Scientist: The target is a YdhG-like domain-containing protein: MTEDLSEVFERLRDVLEDETEELNVIHDEATKYEVRAGRVFFGSVVLRRTQVVFQLRALETRPELGEELPEPLRRRLQGKAEFVFKTLDDVQAHGLAELTRRAFDAYAREGEEVLRLAPGRSDTTPRPRKPRR

The starting minibinder is: EEEEEGEGETEEERLRRALEELEDTRKKLRRRIARRLRRLIYIFAQGENNDIEKVLYMFKRLIRDIRNYIVVRRLIRRVERRLAQ

Co-folded model of the target and the binder:
């Protein structure tokens, strides 16, 4: 049975939210959940037509955070810092929660440096909007 | 001698671990519910032109979390009863 992508999104959204409760919520919608640390992008979950994408900026800047991933979760990784899910069976919620916690802890110890891309790189992530709450 | 199972875990140890996980889940759900309620109150207090679809989504999430909270509490009670025997 094909899994409902909305439920995949909601499961992954919960994972990101639970581990980033102190961060600023920039989007909280049925198709997108995005958080940032101060003014810098931290991570997001985006529902697309055929898949859900879970993204953590810290994995681009500190790839060692991804060295201990369970194999099923590693198979979801595309590029540097995006995990792609199509069914509920693809969701590795425990592994993602641990990874997200490590990413947040790295940010808490080292500050925004963990989240900034190297100079000269094109920033292809959407620019976060400034929250006013 | 035929009963050893490599790394064996007693039923009590398994139940205590399950209880810890359930309690953690309950605390997370309670915090989520509180957060969503505060957000809804803030939205209505502003008196702004609200996006009805966004509000309905927030209610959907709140109901889902409350349902899950009730289920988790039932599971906690079940585990606690088994540990008490």
């Amino acid at each position: 049975m094909t899994e409902d992508l909305s439920e995949v999104f909601e499961r992954l959204r919960d994972v990101l939210e639970d581990e980033t409760e102190e961060l600023n919520v920039i989007h909280d919608e049925a198709t997108k959940y995005e958080v940032r640390a101060g003014r810098v992008f931290f991570g997001s979950v985006v529902l697309r037509r055929t898949q859900v994408v879970f993204q953590l900026r810290a994995l681009e800047t500190r790839p060692e955070l991804g060295e201990e991933l369970p194999e099923p979760l590693r198979r979801r990784l595309q590029g540097k810092a995006e995990f792609v899910f199509k069914t509920l069976d693809d969701v590795q919620a425990h592994g993602l929660a641990e990874l997200t916690r490590r990413a947040f802890d790295a940010y808490a110890r080292e500050g925004e440096e963990v989240l900034r891309l190297a100079p000269g790189r094109s920033d292809t992530t959407p620019r976060p909007r400034k929250p006013r709450r | 001698e035929e009963e050893e199972e490599g790394e064996g875990e007693t039923e009590e140890e398994r139940l205590r671990r399950a209880l810890e996980e359930l309690e953690d889940t309950r605390k997370k759900l309670r915090r989520r519910i509180a957060r969503r309620l505060r957000r809804l109150i803030y939205i209505f207090a502003q008196g702004e032109n609200n996006d009805i679809e966004k509000v309905l989504y927030m209610f959907k999430r709140l109901i889902r979390d409350i349902r899950n909270y009730i289920v988790v509490r039932r599971l906690i009670r079940r585990v606690e009863r088994r540990l008490a025997q």

Colleague: Every structure and every effect of a substitution here is inferred from computer predictions, not measured.

Scientist: True or false: the binder mutant Arg35→His + Tyr42→Phe is predicted to bind less tightly than the starting design.

Colleague: True, far less tightly, so the start remains the incumbent. Binder Arg35 lies against target Glu17 and Glu21 and forms salt bridges with both, while binder Tyr42 has no stable contact. The mutant has no reliable docking position, plausibly because a short, mostly neutral histidine cannot keep those bridges.

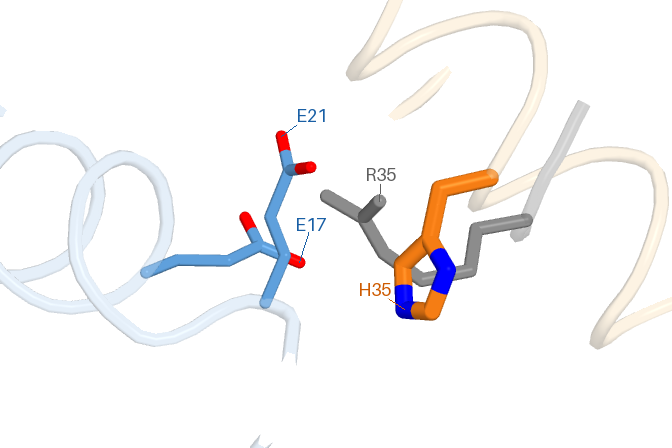
Binder Arg35→His near target Glu17 and Glu21, with the old side chain gray, the new one orange and target residues blue. The close-ups each come from a single predicted structure, whose polar contacts are dashed; some don't hold up in repeat predictions, and the text doesn't count them.

Scientist: Would ordering Arg32→Phe + Arg36→Gln + Arg39→Asn + Tyr57→Phe give me a better binder?

Colleague: No, a far worse one is predicted, with no clear binding mode. In the incumbent, Arg32 pairs with target Asp14 and Asp18, Arg36 pairs with target Glu17, and Tyr57 hydrogen-bonds to target Glu10. Those charges and the hydroxyl disappear together, so the blame cannot be divided.

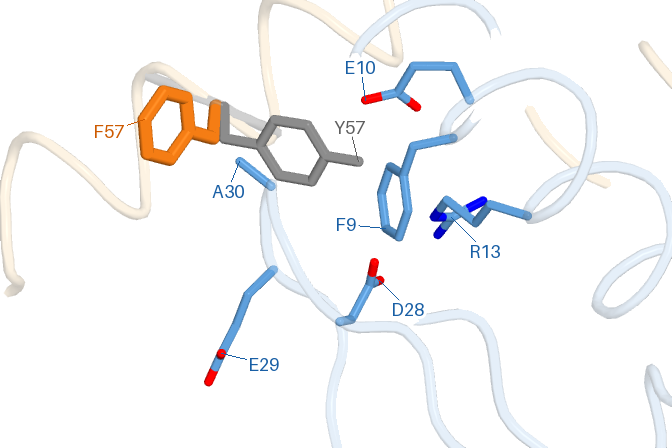
Binder Tyr57→Phe, overlaid on the earlier pose, near target Glu10, Glu29 and Ala30.

Scientist: Does Arg32→Met + Arg35→Ala + Arg39→Met + Arg61→Gln make the binder stickier?

Colleague: No, it is modelled as much less sticky and cannot be placed with confidence. Besides the bridges from binder Arg32 and Arg35, it gives up those from Arg61, on the second helix, to target Glu10 and Asp14. Neutral side chains probably suit this acidic surface poorly.

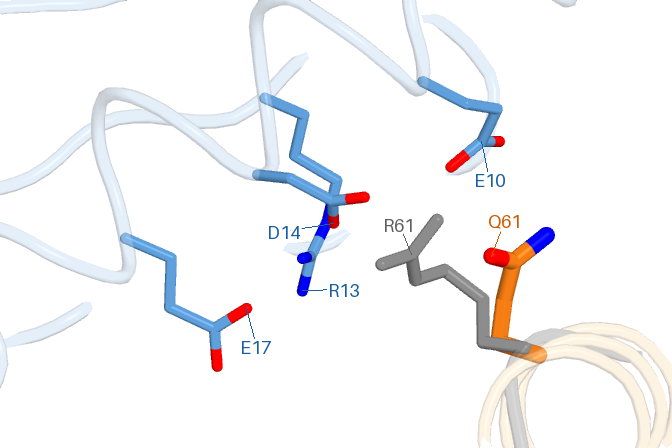
Binder Arg61→Gln, overlaid on the earlier pose, near target Glu10, Arg13 and Asp14.

Scientist: Does Gln46→Ser + Met58→Gln + Lys60→Arg + Ile70→Phe compromise recognition of the target?

Colleague: No, predicted recognition improves, and this becomes the incumbent. None of the replaced residues has a lasting contact, but the new Gln58 amide hydrogen-bonds to target Asp28. That may help, though the other substitutions could contribute. Binder Arg35 meanwhile loses its salt bridge to target Glu21.

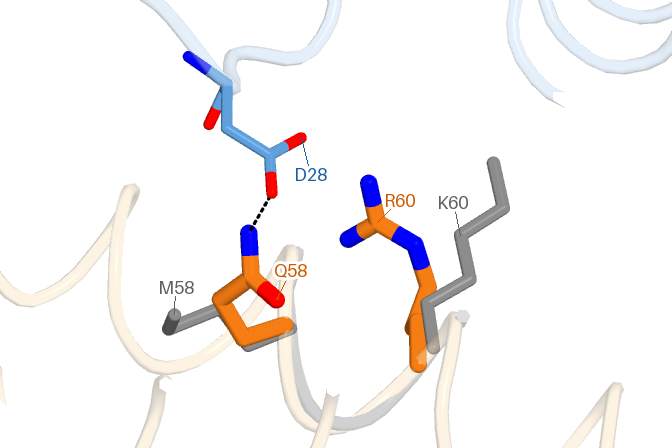
Binder Met58→Gln + Lys60→Arg, shown with target Asp28.

Scientist: True or false: Lys28→Ala + Arg31→Met + Arg35→Glu + Arg61→Tyr binds less tightly than the incumbent.

Colleague: True, predicted binding is far weaker, with no dependable pose. Binder Lys28 rests on target Asp18, and binder Arg31 bridges to target Glu21. Both lose their charge, as does position 61, while the new Glu35 would likely repel target Glu17.

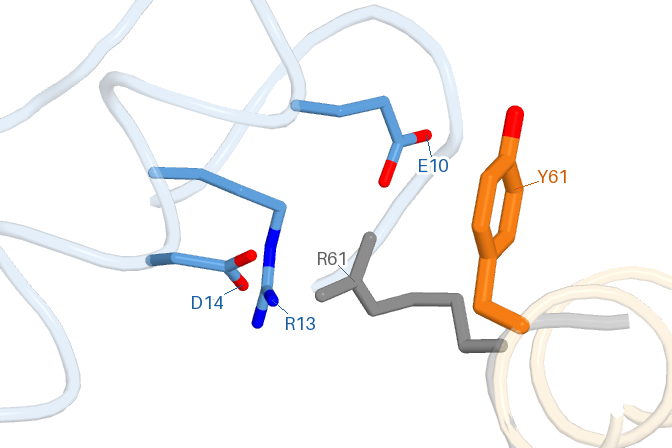
Binder Arg61→Tyr, overlaid on the earlier pose, near target Glu10, Arg13 and Asp14.

Scientist: Would ordering Arg61→Met + Arg64→His give me a better binder than I have now?

Colleague: No, expect a worse one. Binder Met61 still touches target Glu10 but cannot form arginine's bridges to it and Asp14. Binder His64 loses the bridges to target Glu7 and Glu10. Packing alone apparently cannot replace charge pairing on the second helix.

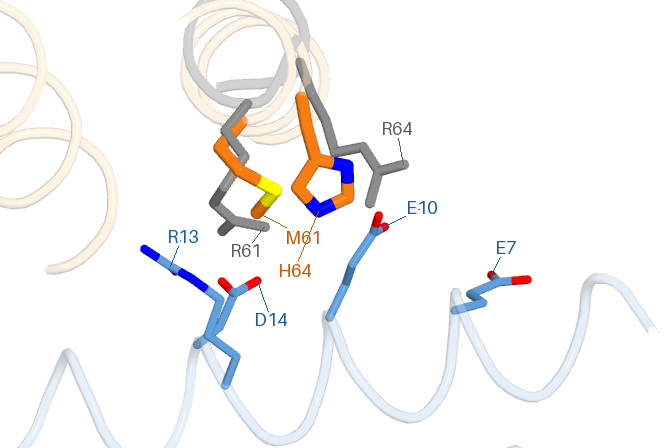
Binder Arg61→Met + Arg64→His near target Glu7, Glu10, Arg13 and Asp14.

Scientist: Does Arg31→Gly + Tyr57→Phe make it stickier?

Colleague: No, far less sticky by prediction, and its placement is uncertain. The binder gives up the charge that pairs with target Glu21 and the hydroxyl that bonds to target Glu10. Glycine may also loosen the first helix.

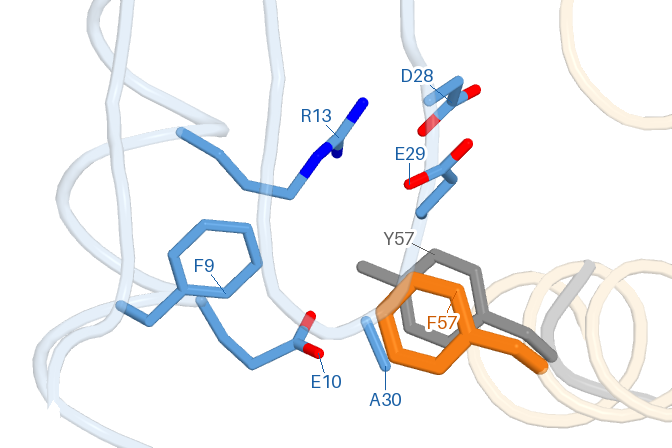
Binder Tyr57→Phe, overlaid on the earlier pose, near target Glu10, Asp28, Glu29 and Ala30.

Scientist: Does Arg35→Asp + Arg64→Ser compromise recognition?

Colleague: Yes, severely in the model, which finds no convincing complex. Aspartate would put a negative charge beside target Glu17, and serine cannot keep the bridges to target Glu7 and Glu10. Both binder helices probably lose an anchor.

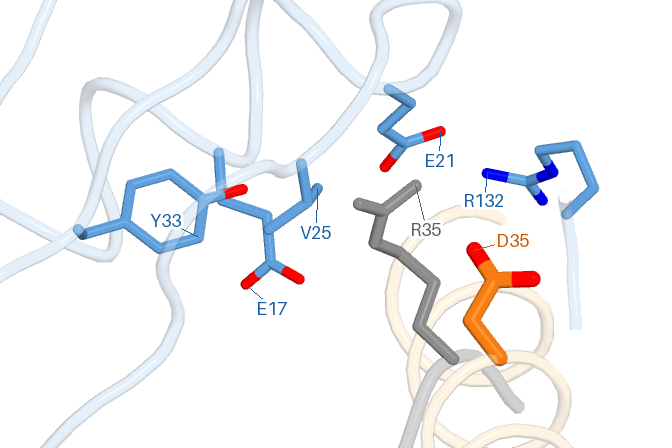
Binder Arg35→Asp near target Glu17 and Glu21.

Scientist: True or false: Arg39→Thr + Tyr57→Phe binds less tightly than the incumbent.

Colleague: True, it is computed to bind far less tightly. Binder Arg39 only grazes target Asp28, whereas Tyr57 bonds to target Glu10 and lies across Asp28, Glu29 and Ala30. Phenylalanine keeps only the Ala30 contact, and the binder shifts. The hydroxyl may hold the ring in place, although this mutant does not isolate it.

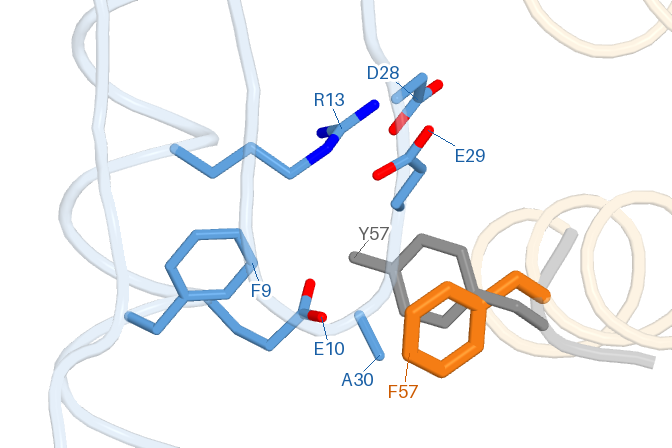
Binder Tyr57→Phe near target Glu10, Asp28, Glu29 and Ala30.

Scientist: Would Arg36→Gln + Arg61→Tyr be a better binder to order?

Colleague: No, it is predicted to be much worse, without a trustworthy pose. Both arginines sit near the like-charged target Arg13, but they also bridge to target acids: Arg36 to Glu17, and Arg61 to Glu10 and Asp14. Those attractions seem to outweigh any repulsion.

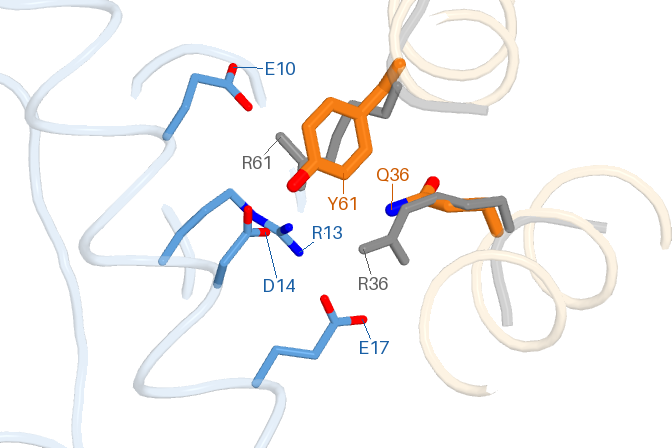
Binder Arg36→Gln + Arg61→Tyr, overlaid on the earlier pose, near target Glu10, Arg13, Asp14 and Glu17.

Scientist: Does Arg31→Leu + Gln58→Asn make the binder stickier?

Colleague: Yes, it is modelled as stickier and becomes the incumbent. Binder Leu31 merely brushes target Glu21, and Asn58 drops the bond to target Asp28, so neither old interaction looks essential. Elsewhere, binder Arg36 switches from target Glu17 to Asp28, and binder Arg32 settles against Glu17. That rearrangement may help, since the substituted residues' own contacts don't explain the gain.

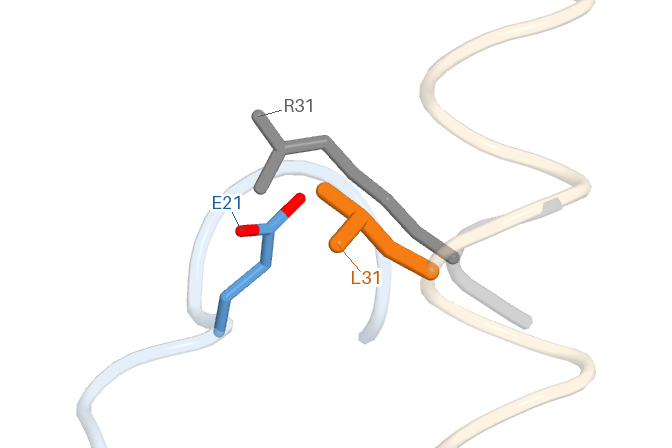
Binder Arg31→Leu near target Glu21.

Scientist: Does Leu31→Glu + Arg36→Gln + Tyr57→Ser + Arg64→Ile compromise recognition?

Colleague: Yes, predicted recognition falls sharply, leaving no clear docking position. Serine removes the ring that covers target Glu29 and Ala30, and the arginines' bridges to target Asp28, Glu7 and Asp14 go too. The new Glu31 may also repel target Glu21.

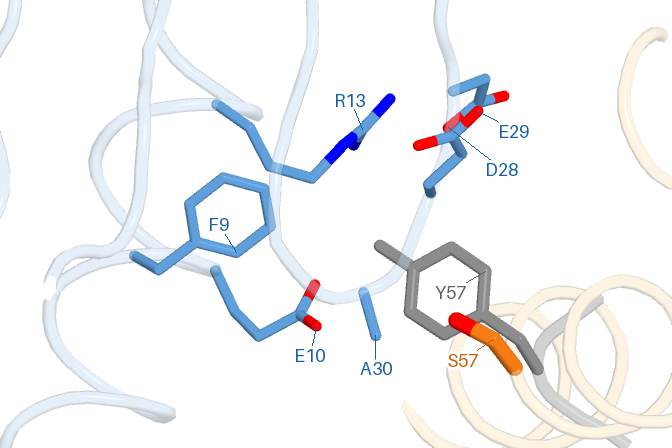
Binder Tyr57→Ser, overlaid on the earlier pose, near target Glu10, Glu29 and Ala30.

Scientist: True or false: Arg35→Val + Arg36→His binds less tightly than the incumbent.

Colleague: True, by a wide predicted margin. Binder Val35 loses hold of target Glu17, and His36 only skims target Asp28 and Arg13. Binder Arg32 picks up bridges to target Glu17 and Glu21, apparently too little to compensate.

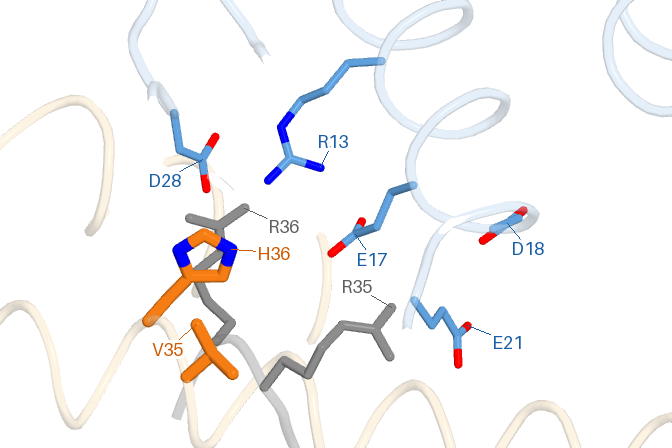
Binder Arg35→Val + Arg36→His near target Arg13, Glu17, Glu21 and Asp28.

Scientist: Would ordering Glu23→Leu + Leu31→Arg give me a better binder?

Colleague: Yes, a better one is expected, and it becomes the incumbent. The restored Arg31 bridges to target Glu21 again, and binder Arg35 now leans on that glutamate too. Binder position 23 has no steady contact either way, but removing an acid could favor binding to an acidic surface. Neither substitution earns the credit alone.

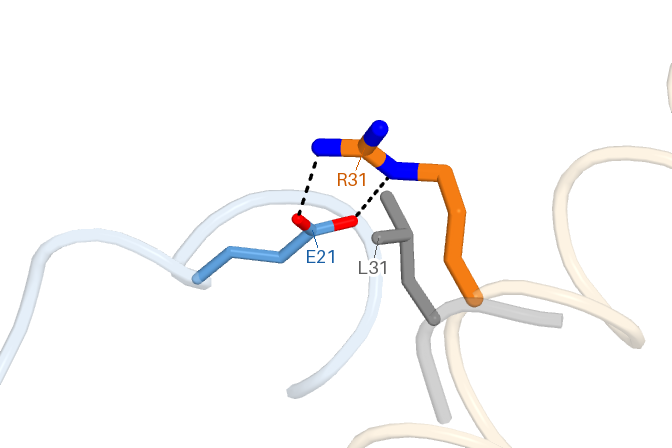
Binder Leu31→Arg near target Glu21.

Scientist: Does Lys28→Arg + Arg35→Leu make it stickier?

Colleague: No, much less sticky in the prediction. Binder position 28 trades target Asp18 and Glu19 for Glu21, while Leu35 keeps none of arginine's bridges to target Glu17, Asp18 and Glu21. Binder Arg32 also lets go of target Asp14, and binder Tyr57 loses its bond to target Glu10. A nearby arginine seemingly cannot stand in for Arg35.

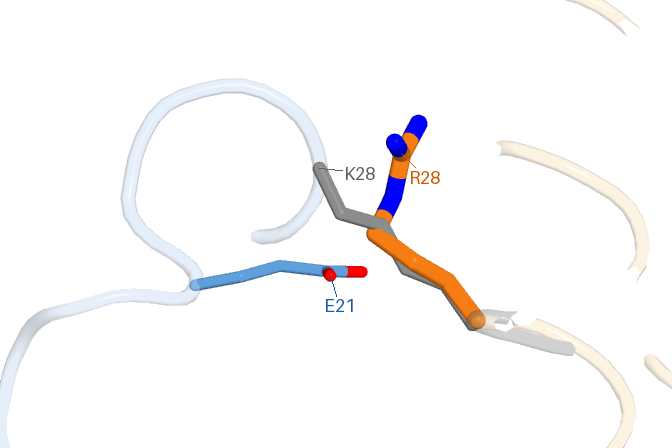
Binder Lys28→Arg near target Glu21, with the old binder overlaid on the new pose.

Scientist: Does Arg32→Glu + Arg60→Met compromise recognition?

Colleague: Yes, modelled recognition suffers badly, and no reliable arrangement emerges. Binder Arg60 has no regular partner, so the likelier cause is the charge reversal at position 32, where arginine pairs with target Asp14 and Asp18.

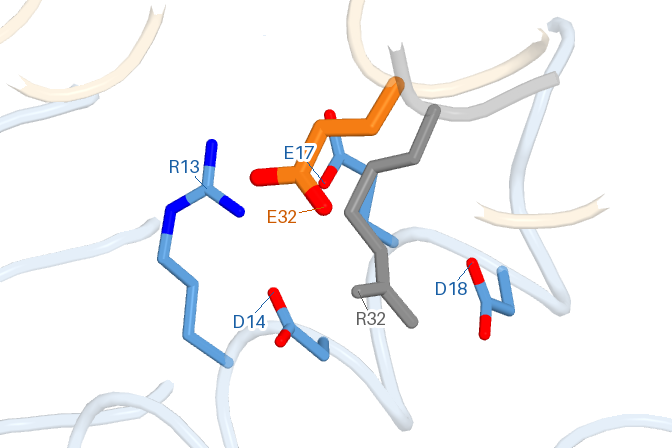
Binder Arg32→Glu near target Asp14, Glu17 and Asp18.

Scientist: True or false: Arg39→Lys + Glu48→Asp + Val55→Ile + Arg61→Leu binds less tightly than the incumbent.

Colleague: True, predicted binding is far weaker, even though binder Lys39 gains a bridge to target Asp28. Binder Leu61 touches target Glu10 and Arg13 but forfeits the bridges to Glu10 and Asp14, a plausible cause. The binder also loses the bonds from Arg36 to target Asp28, Tyr57 to target Glu10 and Arg64 to target Glu7. Its positions 48 and 55 make no lasting contact.

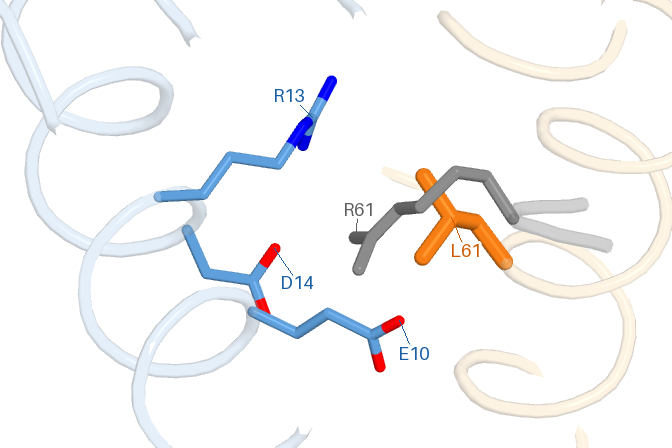
Binder Arg61→Leu near target Glu10, Arg13 and Asp14.

Scientist: Which design is best overall?

Colleague: The incumbent, carrying Glu23→Leu + Gln46→Ser + Met58→Asn + Lys60→Arg + Ile70→Phe. It is predicted to be far better than the start, and its interface is modelled with confidence. Its sequence is: EEEEEGEGETEEERLRRALEELLDTRKKLRRRIARRLRRLIYIFASGENNDIEKVLYNFRRLIRDIRNYFVVRRLIRRVERRLAQ

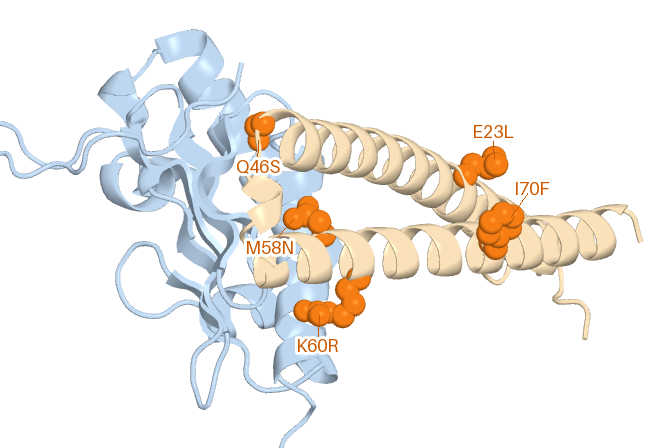
The final complex, with the target pale blue, the binder pale orange and side chains that differ from the start as orange spheres.

Scientist: So what does this target want from a binder?

Colleague: The predictions favor long, positive side chains facing its acids. On the binder's first helix, that means Arg32 for target Asp14 and Asp18, and Arg35 for target Glu17, Asp18 and Glu21. Binder Lys28, Arg36 and the more replaceable Arg31 add bridges to target Glu19, Asp28 and Glu21, respectively.

On the second helix, they favor Arg61 for target Glu10 and Asp14, Arg64 for target Glu7, and Tyr57, with its hydroxyl on target Glu10 and its ring across Asp28, Glu29 and Ala30.

Substitutions always come in groups here, so individual roles remain inferences. Still, every predicted gain keeps binder positions 32, 35, 36, 57, 61 and 64 intact, and most of the substitutions involved lie outside the main contacts. The predictions argue against neutral or acidic replacements for those arginines, and against removing the tyrosine's hydroxyl or ring.